The binding site on this response regulatory domain-containing protein, from an Acidobacteriota bacterium, poses a mixed chemical problem. Across a helix, a strand and neighboring loops, greasy side chains lie among charged ones and exposed backbone groups. A binder has to cover the nonpolar patches while compensating the polar groups for the water they lose.

The target sequence: MVRSAHSLSRKLLILCVEDNEVQLRLRKLVLERDGYFVVSACNATEALRVFRKNPVCLVLTDHTLRGATGTQLAARMKRLKPEVPIVLYSGRPPESMGPVDCYIHKSESVEHFLSMIGDLVTRSAK

The starting binder, a nanobody: QVQLQESGGGLVQAGGSLRLSCAASGSISSNNQVGWYRQAPGKQREFVAISYYDKIYYAGSVKGRFTISRDNAKNTVYLQMNSLEPEDTAVYYCNVFRRGNSYWGQGTQVTVSA

Predicted complex (target, then binder):
Amino acid sequence: MVRSAHSLSRKLLILCVEDNEVQLRLRKLVLERDGYFVVSACNATEALRVFRKNPVCLVLTDHTLRGATGTQLAARMKRLKPEVPIVLYSGRPPESMGPVDCYIHKSESVEHFLSMIGDLVTRSAK
Amino acid sequence: QVQLQESGGGLVQAGGSLRLSCAASGSISSNNQVGWYRQAPGKQREFVAISYYDKIYYAGSVKGRFTISRDNAKNTVYLQMNSLEPEDTAVYYCNVFRRGNSYWGQGTQVTVSA
Repeated sequence: MVRSAHSLSRKLLILCVEDNEVQLRLRKLVLERDGYFVVSACNATEALRVFRKNPVCLVLTDHTLRGATGTQLAARMKRLKPEVPIVLYSGRPPESMGPVDCYIHKSESVEHFLSMIGDLVTRSAK
Repeated sequence: QVQLQESGGGLVQAGGSLRLSCAASGSISSNNQVGWYRQAPGKQREFVAISYYDKIYYAGSVKGRFTISRDNAKNTVYLQMNSLEPEDTAVYYCNVFRRGNSYWGQGTQVTVSA
């Protein structure tokens, strides 16, 4: 029997990386209301530590971080777990995507944002 | 699983235009990010244009000259390139991100002569 998309038995872990604490809290709340588990990091060093220790299914990172860019962080993360989608979530498109998989503008509606996240966390059929 | 095939590349003089097409073998929904990327010899692959829903974003170097569009009913993505410059010379790749996977075409060569 197929369970609905909001079933608790299918919760997935998203890592949110953002140095603005207000934006981080809002993003976490939005994702948690849609049924995800969320872990947070406010800088690249913390993000990498959390990423290594946890079964993260998607990374949502700002581009501008203290001491690093989101694309630099993405390069490190891809070397560790290349299968995990990395989404750049920023108010400005980057000049280069580097190894990030997808870009979402911070002005995107919650409905569209959640729809894109839902598609991105879907794994390939095996 | 999605297969992508680019077409429309070629040799063109500076100031000219080309239209690239990317045919996808599977369905593409409006929430799937599609894009064009390019790689010049000796350089890293860089984004050119991306689109999802009604949003479109361009790299600064091509803004105003290139236009991405998509026809989801035909599973096709386009790149109209106007006012081409020698610096636009590269292999152009179509990209679709769908269901947690990134799909890429084989690329089409665009060469802009001075």

All structures and binding changes here were computed, not measured. Residues are numbered sequentially along each chain, rather than by an antibody scheme.

## Trial 1: F97L

F97L, in the binder's CDR3 loop, was predicted to be beneficial. The phenylalanine had rested against the target's P85, D101 and L120, whereas leucine met D101 and C102. A smaller, branched hydrophobe may fit this patch more comfortably than a flat ring. This became the best design so far.

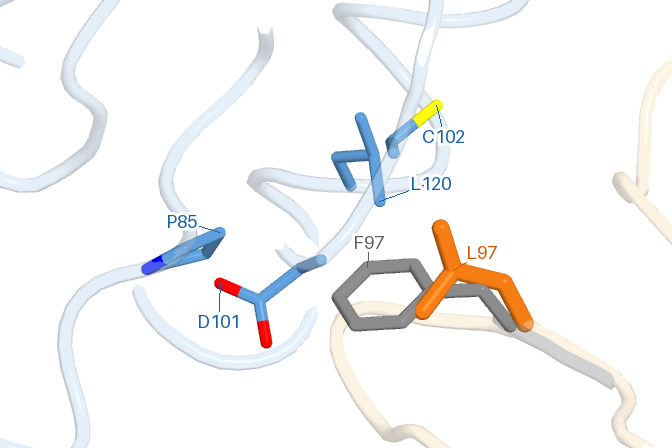
F97L, with the old side chain in gray, the new one in orange, and target residues P85, D101, C102 and L120 in blue. Here and below, any dashes link polar atoms that lie close in one sampled model; the text goes by what most predictions agree on, which may be fewer bonds.

## Trial 2: R99Q

R99Q, further along CDR3, left computed binding about the same. Glutamine kept the backbone hydrogen bond to target D119 but lost arginine's contact with T122, while binder Y52 gained one with target Y103. These changes may have offset each other, and the mutation was not kept.

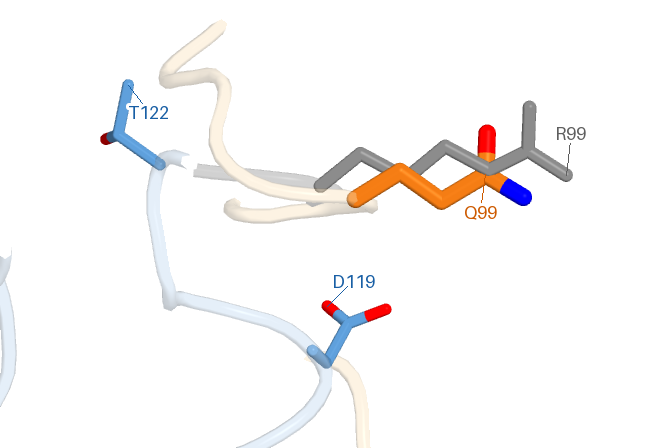
R99Q beside target residues D119 and T122.

## Trial 3: Y57P

With Y57P in CDR2, the modelled interaction got weaker. Tyrosine had touched target P93, Y103 and H105, and proline no longer reached H105. Nearby, binder I50 shifted from target Y103 to M97, and binder Y52 lost target I104 and E108. Proline's constrained backbone may have disturbed its neighbors.

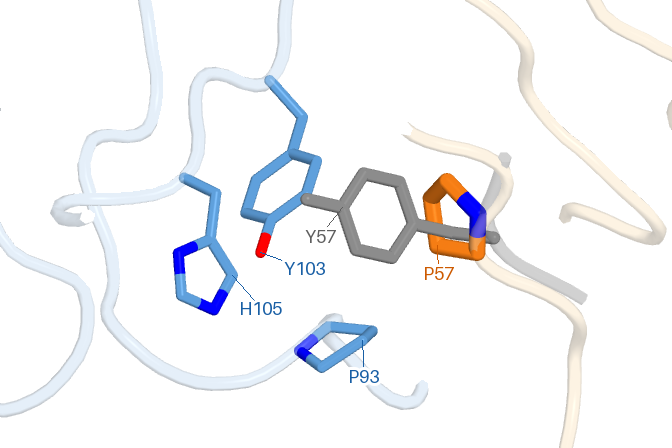
Y57P with target residues P93, Y103 and H105.

## Trial 4: Y53R

Y53R, also in CDR2, was expected to reduce affinity sharply. The tyrosine had lain against H112 and M116 on the target helix and hydrogen-bonded to S115. The variant could not be placed reliably, but a flexible, charged chain is plausibly a poor substitute for that ring.

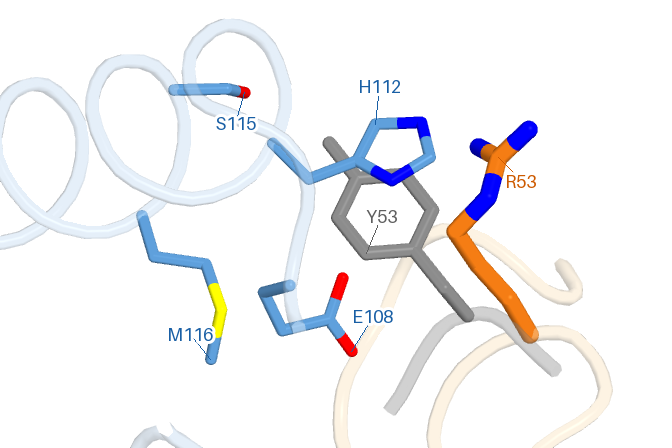
Y53R near target residues E108, H112, S115 and M116.

## Trial 5: G100N

G100N, in CDR3, had a strongly negative predicted effect. Glycine's backbone had hydrogen-bonded to the backbone of target D119 and to R123. No dependable structure emerged with asparagine. Such a close approach may leave little room for a side chain.

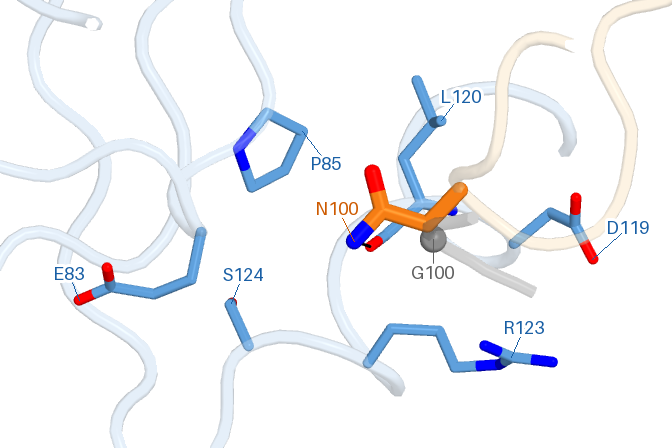
G100N amid target residues including D119, L120 and R123.

## Trial 6: G100A

G100A added only a methyl group, and computed binding went down steeply. Alanine kept the bond to target D119 and touched L120, but lost the bond to R123. Binder N31 also lost its bond to the backbone of target S115, and binder R99 left target T122. Even a methyl seemed enough to shift the loop.

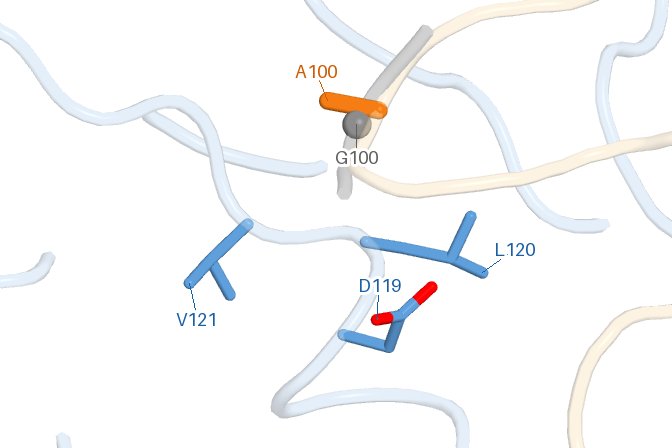
G100A with target residues D119, L120 and V121.

## Trial 7: R99T

R99T was predicted to be highly deleterious. Threonine preserved the backbone bond to target D119 and gave up T122. Glutamine had done likewise without penalty, so that loss alone does not explain the result. Threonine's branching next to the backbone might suit this loop poorly.

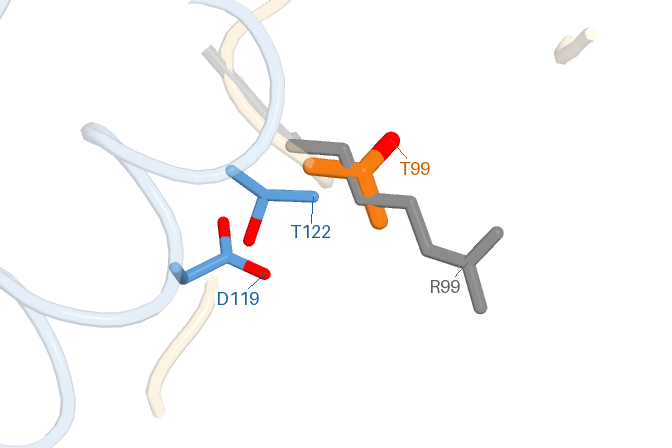
R99T beside target residues D119 and T122.

## Trial 8: G100V

G100V made the modelled interaction far weaker. Where glycine had bonded to target D119 and R123, valine gave no trustworthy arrangement. Together with asparagine and alanine, this suggested that the loop needs glycine's small size or its backbone freedom.

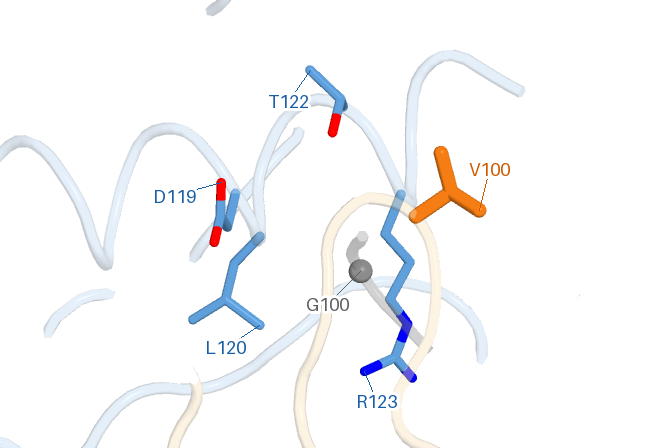
G100V near target residues D119, L120, T122 and R123.

## Trial 9: N101T

N101T, in CDR3, was expected to enhance affinity. Both asparagine and threonine only grazed target R123, so the contacts do not explain the gain; an effect on loop shape is one possibility. The mutation joined F97L in the best design so far.

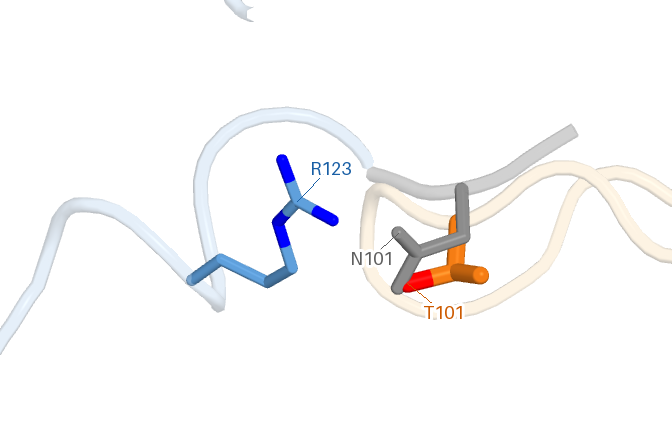
N101T beside target residue R123.

## Trial 10: L97F

L97F restored the original ring, and computed binding fell a long way. Leucine had by now settled against target C102 and L120. Phenylalanine touched these and D101 as well, so fit probably mattered more here than the extent of contact.

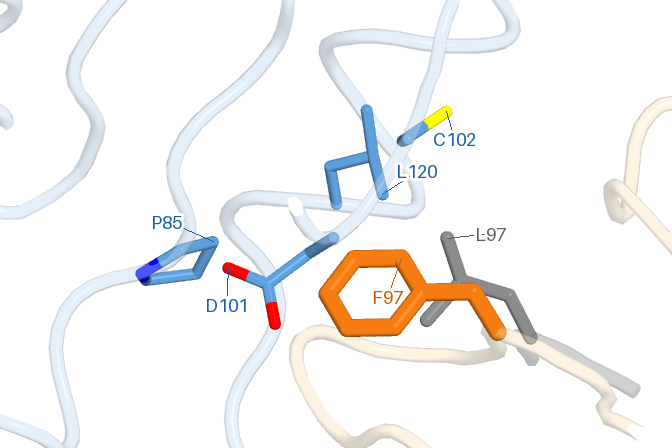
L97F with target residues P85, D101, C102 and L120.

## Trial 11: Y57I

Y57I was predicted to be neutral. Isoleucine held on to target P93 and Y103 but not H105, while the binder's framework residue F47 picked up target S96. The H105 contact therefore looked dispensable, hinting that proline's trouble had lain elsewhere. Tyrosine stayed.

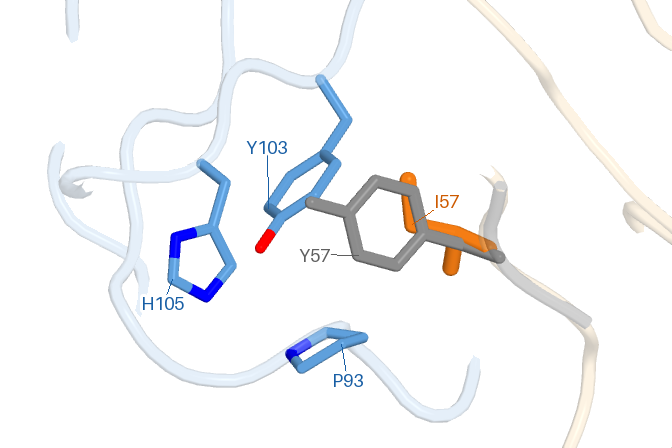
Y57I with target residues P93, Y103 and H105.

## Trial 12: Y53R

Y53R, now tried alongside N101T, again had a strongly negative predicted effect. It removed the tyrosine that engaged target H112, S115 and M116, and the variant's position on the target was once more uncertain.

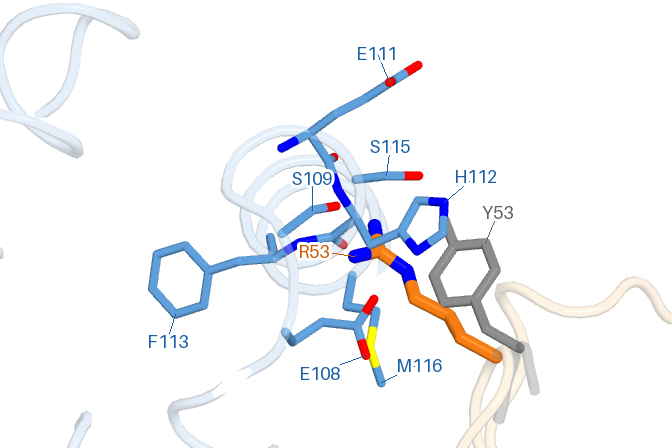
The Y53R variant laid onto the earlier design's pose, with target residues including H112, S115 and M116.

## Trial 13: R98N

After R98N in CDR3, the modelled interaction was much weaker. Arginine and asparagine each merely brushed target D119, leaving the drop unexplained by contacts. Arginine might support the loop or offer longer-range attraction to that acidic residue.

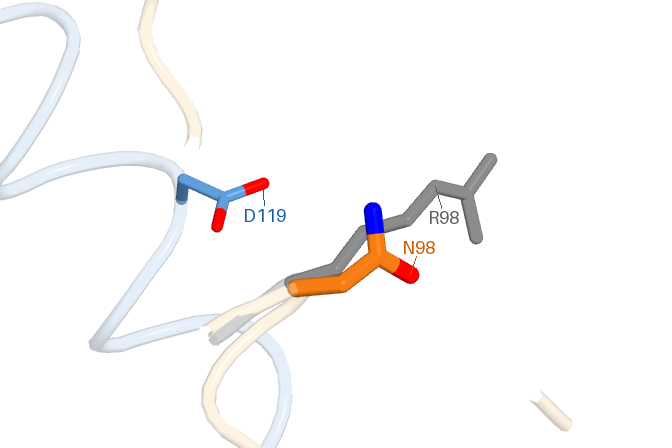
R98N beside target residue D119.

## Trial 14: Y57G

Y57G was expected to reduce affinity greatly. It removed the side chain that had covered target P93, Y103 and H105, and no reliable complex was predicted. Since isoleucine had been tolerated, the position probably needs some bulk, though glycine's flexibility could also have hurt.

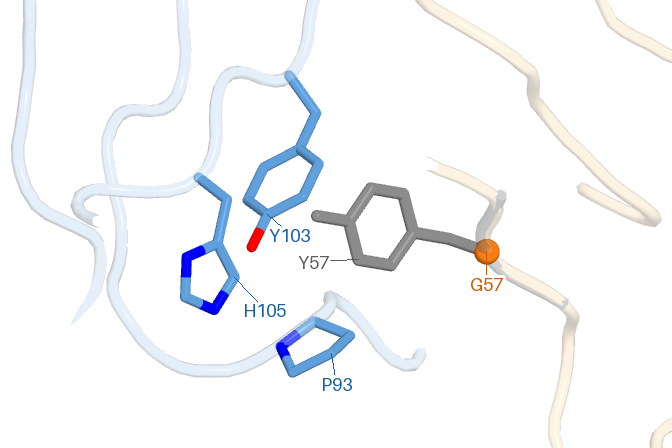
The Y57G variant overlaid on the earlier design's pose, with target residues P93, Y103 and H105.

## Trial 15: Y52R

Y52R, in CDR2, sent computed binding sharply down. Tyrosine had nestled among target Y103, I104, E108 and M116 while hydrogen-bonding to the backbone of H105. Arginine's placement was unresolved, but burying a charge in this largely nonpolar spot would likely be costly, even near E108.

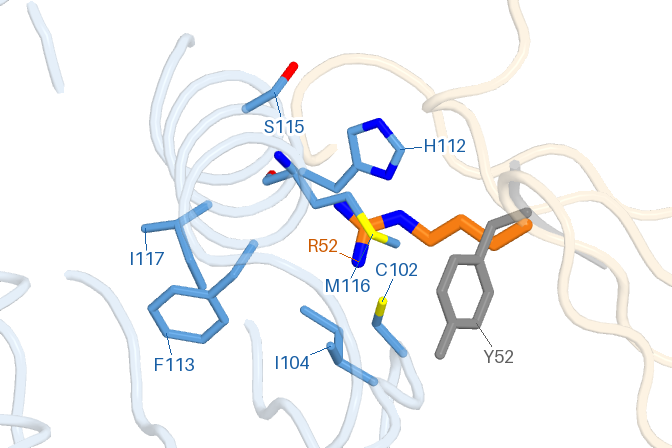
The Y52R variant laid onto the earlier design's pose, with target residues including C102, I104 and M116.

## Trial 16: R99Q

R99Q, repeated with N101T present, was this time predicted to be severely deleterious. Arginine had contacted target D119 and T122, whereas the variant could not be positioned with confidence. Its earlier neutrality may have depended on the residue at binder position 101, although variability in the predictions could also have contributed.

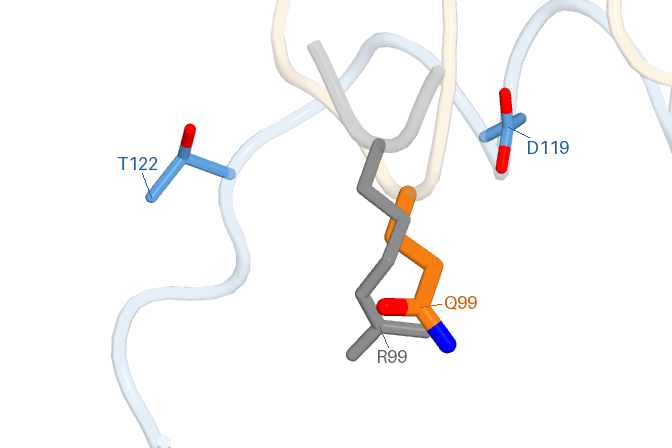
R99Q with target residues D119 and T122.

## Trial 17: Y57H

Y57H left the modelled interaction essentially unchanged. Histidine's smaller ring seemed an adequate stand-in, still reaching target P93, Y103 and H105. Binder K55 gained contact with target H105, and binder Y52 lost target E108. The mutation was not carried forward.

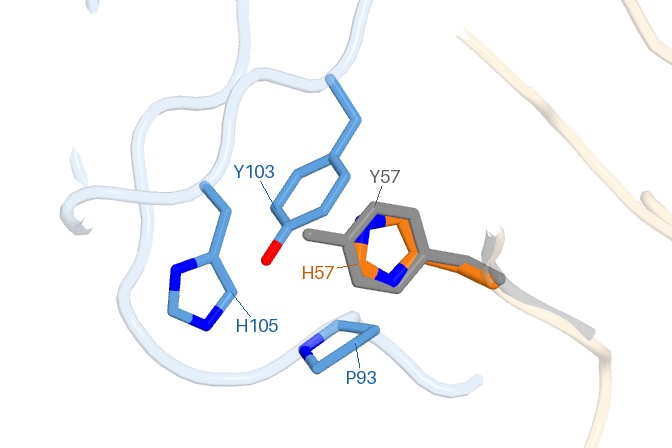
Y57H with target residues P93, Y103 and H105.

## Trial 18: N31S

For N31S, in CDR1, the predicted effect was large and negative. Asparagine had hydrogen-bonded to the side chain and backbone of target S115. Serine, apparently too short to do the same, only skimmed M116, and binder Y52 lost contact with target I104.

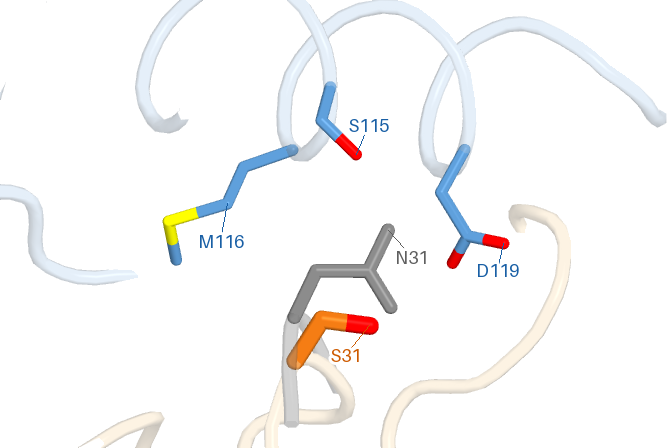
N31S near target residues S115, M116 and D119.

## What this target wants

The best design overall carried F97L and N101T. Its computed binding was far better than that of the starting nanobody, and its interface was predicted with confidence.

Its sequence: QVQLQESGGGLVQAGGSLRLSCAASGSISSNNQVGWYRQAPGKQREFVAISYYDKIYYAGSVKGRFTISRDNAKNTVYLQMNSLEPEDTAVYYCNVLRRGTSYWGQGTQVTVSA

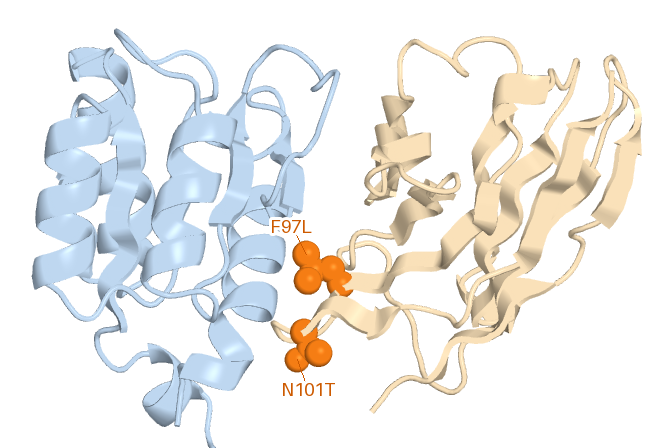
The whole final complex, with the target in pale blue, the binder in pale orange, and the side chains changed by F97L and N101T as orange spheres.

In CDR3, the predictions favor leucine over phenylalanine at 97, against target C102 and L120, and glycine at 100, where the backbone meets target D119. They also favor arginine at 98 and 99 and threonine at 101, even though positions 98 and 101 hardly touch the target.

Elsewhere they favor keeping N31 to hydrogen-bond with target S115, and the rings of Y52 and Y53 to cover the area around target M116. Position 57 is more forgiving, with tyrosine, histidine or isoleucine all serving against target P93 and Y103. Binder N32, Q33, F47 and I50 also line the modelled interface, and K55 forms a salt bridge with target E108, but none of these was varied.

The predictions argue against arginine at 52 or 53, glycine or proline at 57, shorter side chains at 31, 98 or 99, and even a small side chain at 100.